The target is an NF045616 family extracytoplasmic (lipo)protein from Acinetobacter gerneri.

Target sequence: MNKILLILCLFFLNCSAYAWPNKELFTVVKGENVCVYTQDKNTSPEDKRIYLYMGEIHPNQAYKTSYSKLYTDKTPPIEKKDCIKINQSNFKYNIPYEITLDMERVYSTRICVNKNANAIYLTQVTDGFNC

Starting nanobody, numbered sequentially along the chain: QVQLVESGGGLVQAGGSLRLSCAASGINFDNNAMGWYRQAPGKERELVAGIRLMSGRTYYADSVKGRFTISRDNAKNTVYLQMNSLKPEDTAVYYCAAERPLINSKTYWGQGTQVTVSS

All structures and binding outcomes here are computed, not measured.

We begin with R57E+A97M. Binder R57, in CDR2, forms salt bridges with target D47 and D102, hydrogen bonds to the backbone of R49, D102 and M103, and rests against M103. Binder A97, in CDR3, grazes target W20. R57E+A97M likely gives a far poorer binder than the starting design, which remains our baseline, the best design so far. The variant cannot be placed reliably on the target. A negative charge facing two aspartates is the natural suspect, though this design cannot separate the changes.

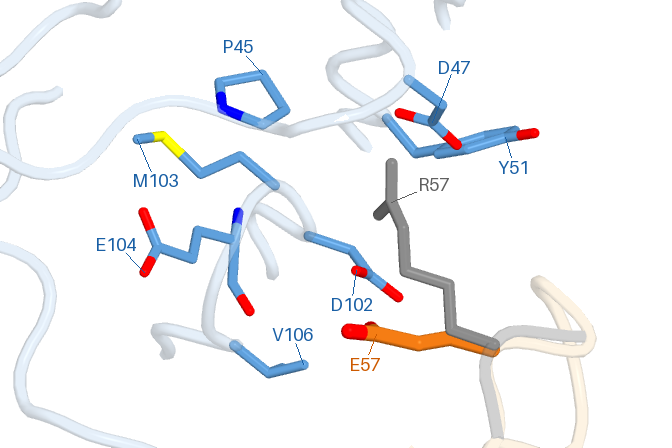
R57E laid onto the baseline pose, with the old side chain gray, the new one orange and target residues, including D47, D102 and M103, blue. Dashes in these pictures mark polar contacts in a single prediction; only those that persist from model to model count as bonds in the text.

In N31Y+G50M, binder N31 of CDR1 starts out hydrogen bonded to target Y53, E98 and T100 and lying against Y53 and Y63, while G50 of CDR2 just reaches target W20. With this pair, the binder is predicted to bind about as well as before. Y31 finds no stable partner, M50 leans on target W20, and the pose moves. Binder R52 gains a salt bridge to target D102, but binder N28 loses target Y63, and binder R100 its bridge to E98. Gains and losses may cancel.

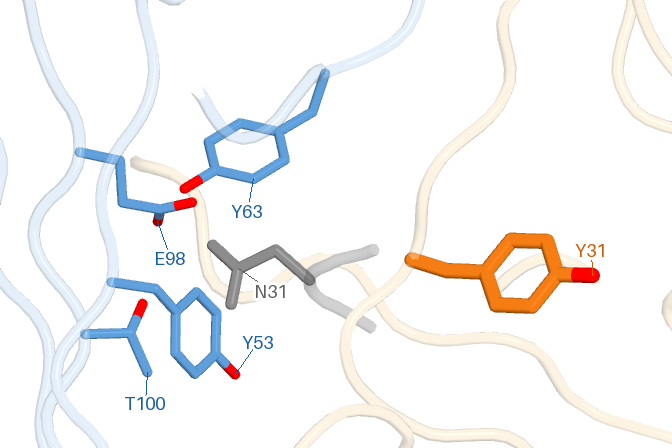
N31Y beside target Y53, Y63, E98 and T100.

Now take R57E alone, replacing the arginine that pairs with target D47 and D102. Bottom line: far poorer predicted binding, with no dependable pose. A97M is therefore not needed to explain the earlier loss. Glutamate probably repels the aspartates, and its charged side chain cannot donate arginine's hydrogen bonds to the target backbone.

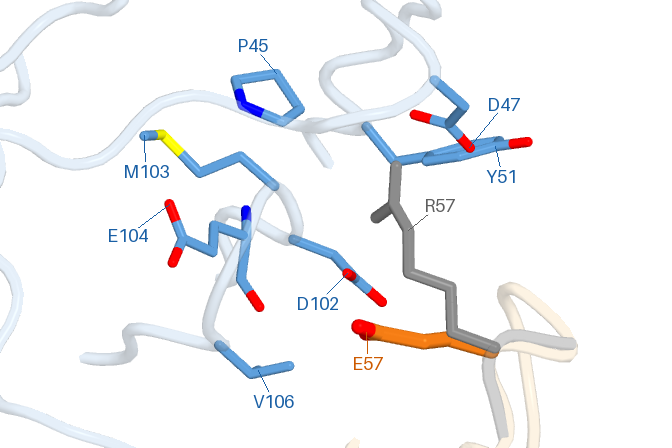
R57E overlaid on the baseline pose, among target D47, Y51, D102 and M103.

D30E+A97V alters two marginal contacts: binder D30, in CDR1, brushes target Y53 and T65, and A97 brushes target W20. The result is likely on par with the baseline. Neither new residue holds a contact, and the binder shifts, losing some packing against target Y63, W20 and R110. The old side chains seem to have contributed little.

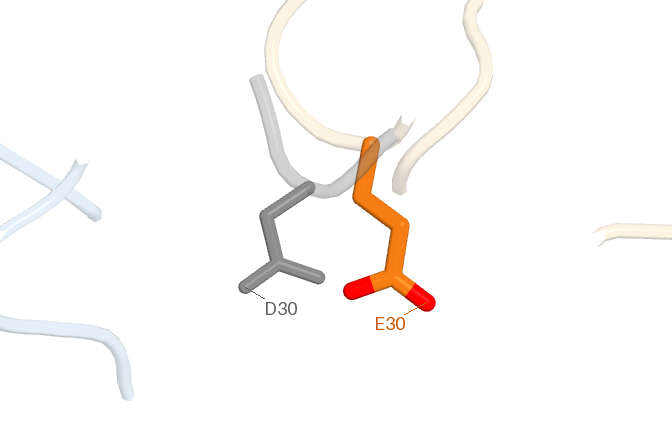
D30E, with the old binder laid onto the new pose and no target residue near enough to draw.

Y59F removes the hydroxyl from a CDR2 tyrosine that lies against target A17. As for this change, the binder ends up with about the same predicted affinity. F59 meets target A19 instead, and binder N28 stops packing against target Y63. The hydroxyl has no modelled hydrogen bond to the target, so the ring alone probably serves.

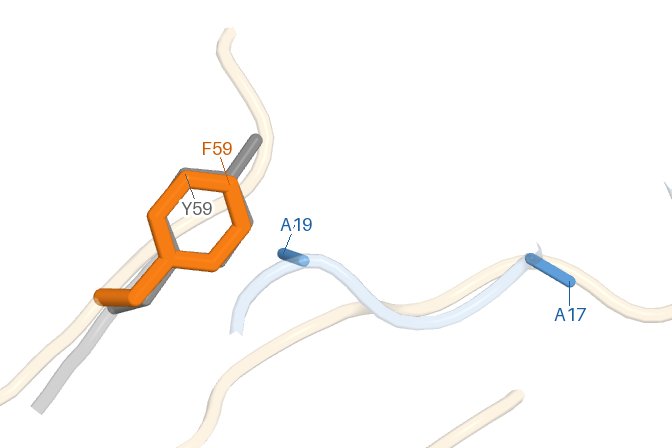
Y59F with target A17 and A19.

N28L+R57S replaces binder N28, which sits in CDR1 against target Y63 and bonds to its backbone, along with the arginine at target D47 and D102. The bottom line is much weaker predicted binding. No trustworthy pose emerges. Serine is neutral and too short to span the arginine's partners, which could explain the loss, although N28L may share the blame.

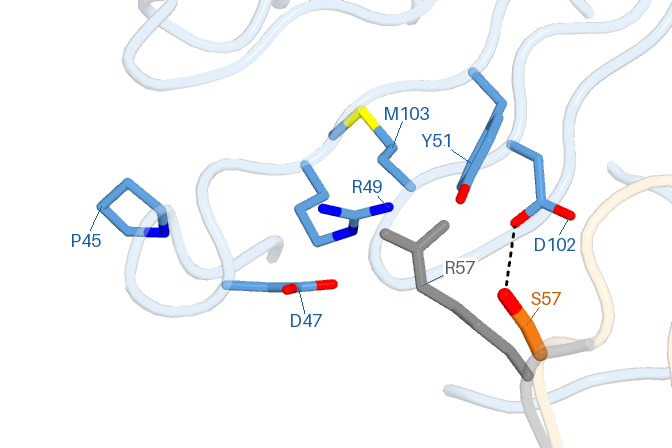
R57S near target D47, R49, D102 and M103.

L102I moves the branch point of a CDR3 side chain that lies against target E98 and R110. This design is likely a match for the baseline. I102 keeps the contact with E98 but not R110, and in the shifted pose binder E99 no longer packs against target W20. Leucine's exact shape appears unimportant.

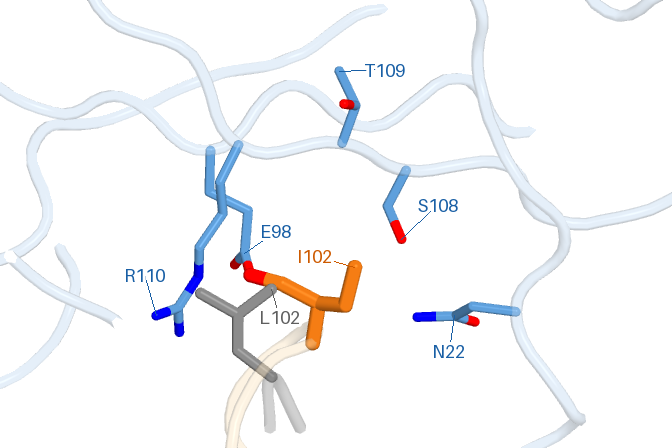
L102I near target E98 and R110, with the old binder laid onto the new pose.

S55F concerns a CDR2 serine that nestles against target Y51 and hydrogen bonds to D102. Here the binder ends up binding worse in the prediction, and its placement is uncertain. Phenylalanine cannot make the hydrogen bond, and its ring may be too bulky for the space.

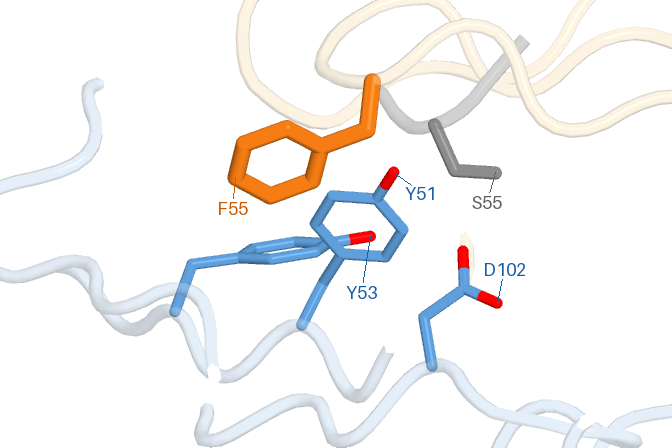
S55F with target Y51, Y53 and D102.

R57G removes the whole side chain that links the binder to target D47, D102 and the nearby backbone. Bottom line on R57G: far poorer computed binding, without a reliable pose. Glycine adds neither charge nor bulk, so repulsion cannot be the whole story at this position. The common thread with glutamate and serine is probably the loss of arginine's own bonds.

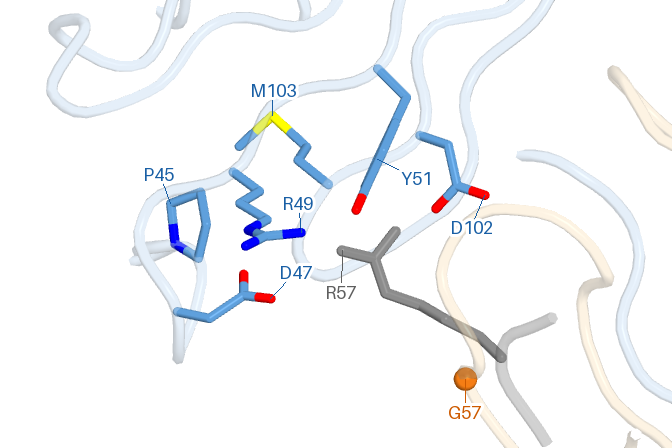
R57G amid target D47, R49, D102 and M103.

P101T replaces a CDR3 proline in only glancing contact with target N22 and S108. It likely leaves the binder level with the baseline. The backbone of T101 now hydrogen bonds to both, and the residue also bonds to target T100. The pose shifts, adding some packing but costing binder R100 its salt bridge to target E98 and E99 its packing on W20. New hydrogen bonds may gain little when other contacts pay for them. The baseline is still the starting design.

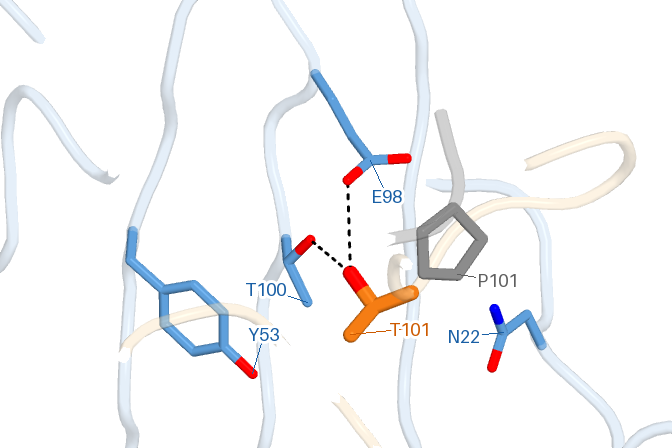
P101T near target N22, E98 and T100, with the old binder laid onto the new pose.

E99R+L102S makes two changes in CDR3. Binder E99 lies against target W20 and hydrogen bonds to it, while L102 touches target E98 and R110. As for this pair, the binder ends up with better predicted binding, and the design becomes the baseline. R99 keeps the packing on W20 without the hydrogen bond, and S102 both touches and bonds to target E98. The pose adjusts, giving binder R52 a salt bridge to target D102 and S55 a backbone hydrogen bond to target R49. The benefit may come from this reseating, but neither change can be credited alone.

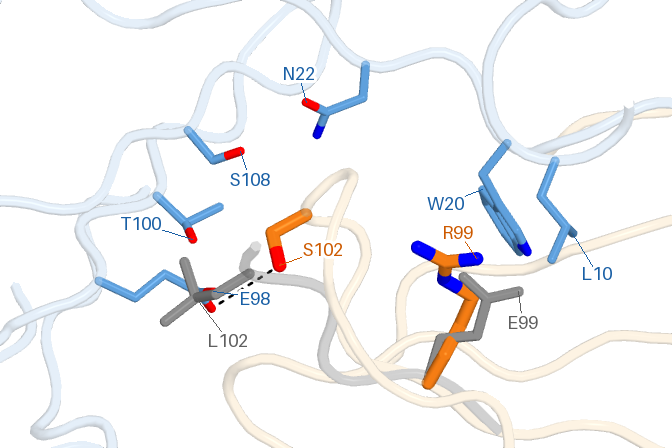
E99R+L102S near target W20, N22 and E98, with the old binder laid onto the new pose.

D30E+N31E+M54H+N104Y involves all three CDRs. In the current baseline, binder D30 hydrogen bonds to target T65, and N31 lies against target Y53 and Y63, bonding to the latter. Binder M54 rests on target Y51, and N104 skims target R110. Bottom line: improved predicted binding, and all four changes carry forward. E30 has no lasting contact, but E31 lies along target Y63, K64 and T65, hydrogen bonding to the backbone and side chain of T65. H54 meets target Y53 and T65, and Y104 covers target T109 and R110. Binder S55 loses its bond to target R49. Wider coverage plausibly outweighs this loss, though individual contributions are unresolved.

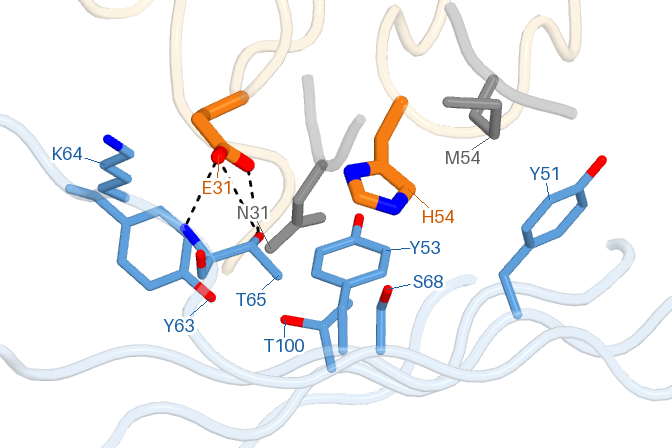
N31E+M54H among target Y51, Y53, Y63, K64 and T65.

Consider G50P+R52L+H54N+S102A. Binder R52 in CDR2 now bridges to target D102, bonds to the backbone of M103 and E104, and lies against W20 and V106. Binder G50 grazes target W20, H54 touches target Y53 and T65, and S102 bonds to target E98. Together these changes likely make a far poorer binder than the baseline, with no credible pose. Leucine and alanine cannot supply the polar bonds they replace, and proline may distort the backbone, but the cause cannot be pinned on one change.

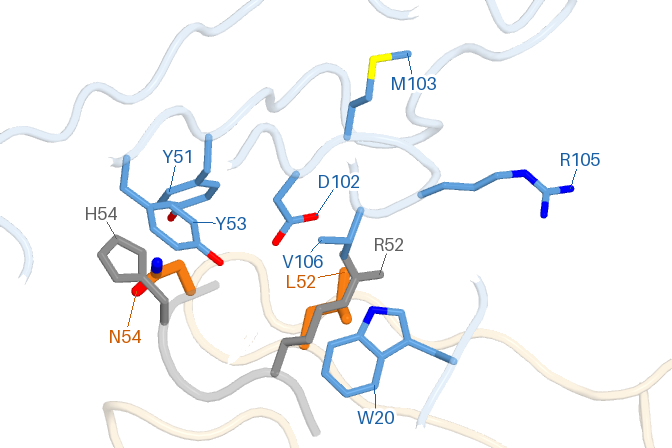
R52L+H54N with target W20, Y53, D102 and V106.

L53P changes a CDR2 residue that has no consistent contact with the target. The binder ends up binding better in the calculation, so L53P joins the baseline. P53 itself only brushes target Y53 and D102, too little to explain the gain. Nearby, binder H54 gains a hydrogen bond to target T65, Y59 settles on target Y18, and R57 is no longer close to the like-charged target R49. Proline restricts the backbone and may hold the loop in a shape that suits its neighbours.

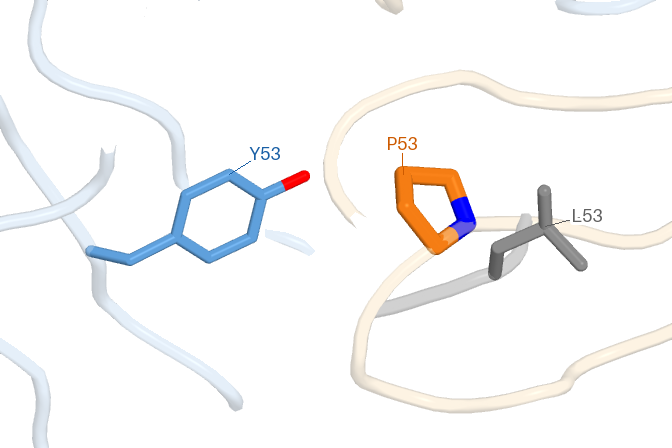
Binder L53P beside target Y53.

S102K replaces the CDR3 serine that hydrogen bonds to target E98 and, through its backbone, to N22. Bottom line on S102K: poorer predicted binding. K102 lies against E98 without forming a salt bridge, and both hydrogen bonds disappear. Binder R100 is no longer near the positive target R110, but that apparently does not compensate. Opposite charges need suitable geometry to pair, and lysine may be too long here.

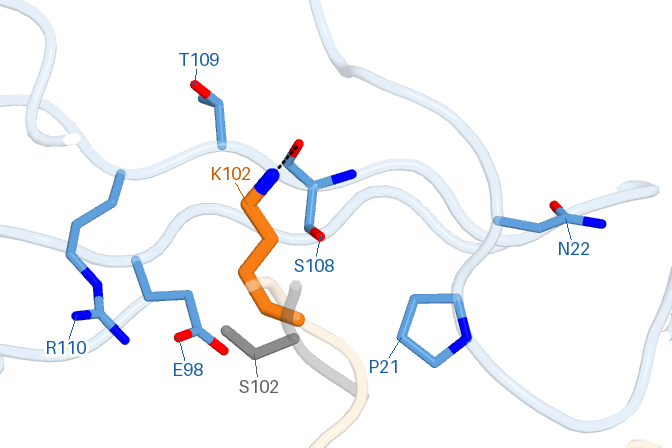
S102K near target N22, E98 and R110.

R57W+R100Y+P101V+Y104E changes the arginine at target D47 and D102 along with three CDR3 residues. Binder R100 lies on target Y63 and bridges to E98, P101 touches target V106, and Y104 covers target T109, R110 and G128. This design is likely a much poorer binder than the baseline. In a shifted pose, W57 rests on target M103 and E104 with none of arginine's polar bonds, and Y100 keeps only target Y63. Binder V101 and E104 scarcely reach the target. The other changes at position 57 suggest that losing this arginine is a major cause, though the CDR3 losses may add to it.

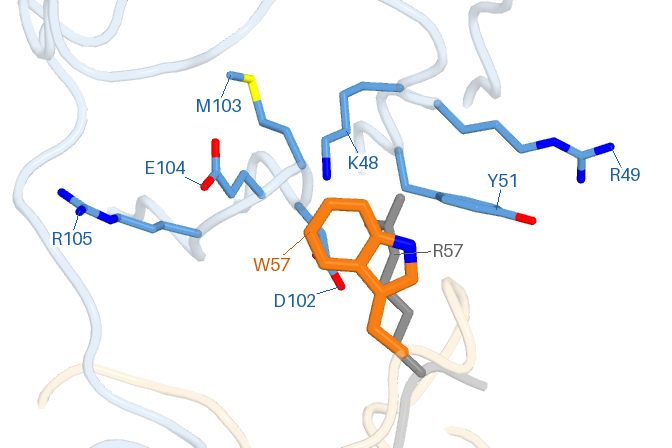
R57W among target R49, D102, M103 and E104.

The best design overall carries D30E+N31E+L53P+M54H+E99R+L102S+N104Y. It is predicted to bind far better than the start, and its interface is modelled with confidence.

Final sequence: QVQLVESGGGLVQAGGSLRLSCAASGINFEENAMGWYRQAPGKERELVAGIRPHSGRTYYADSVKGRFTISRDNAKNTVYLQMNSLKPEDTAVYYCAARRPSIYSKTYWGQGTQVTVSS

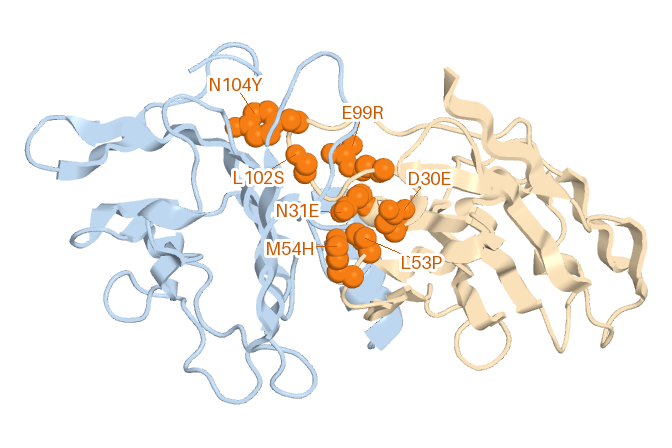
The whole final complex, with the target pale blue, the binder pale orange and the side chains that differ from the start as orange spheres.

Above all, the predictions favor arginine in CDR2 facing the target's acidic D47 and D102. Binder R57 is the best-supported anchor, combining positive charge, reach and hydrogen bonds to the target backbone. R52 appears to work similarly, although it is never changed alone. Around them, the models favor a small hydrogen-bonding serine at binder position 55 and proline at 53.

Elsewhere, they favor binder E31 and H54 bonding to target T65, R99 against target W20, a small polar S102 at target E98, and an aromatic Y104 over target T109 and R110, with the caveat that these arrive in groups. Conservative swaps at binder positions 30 and 59 make little predicted difference. The changes to avoid are any of the tested replacements of R57, a bulky ring at 55 and lysine at 102.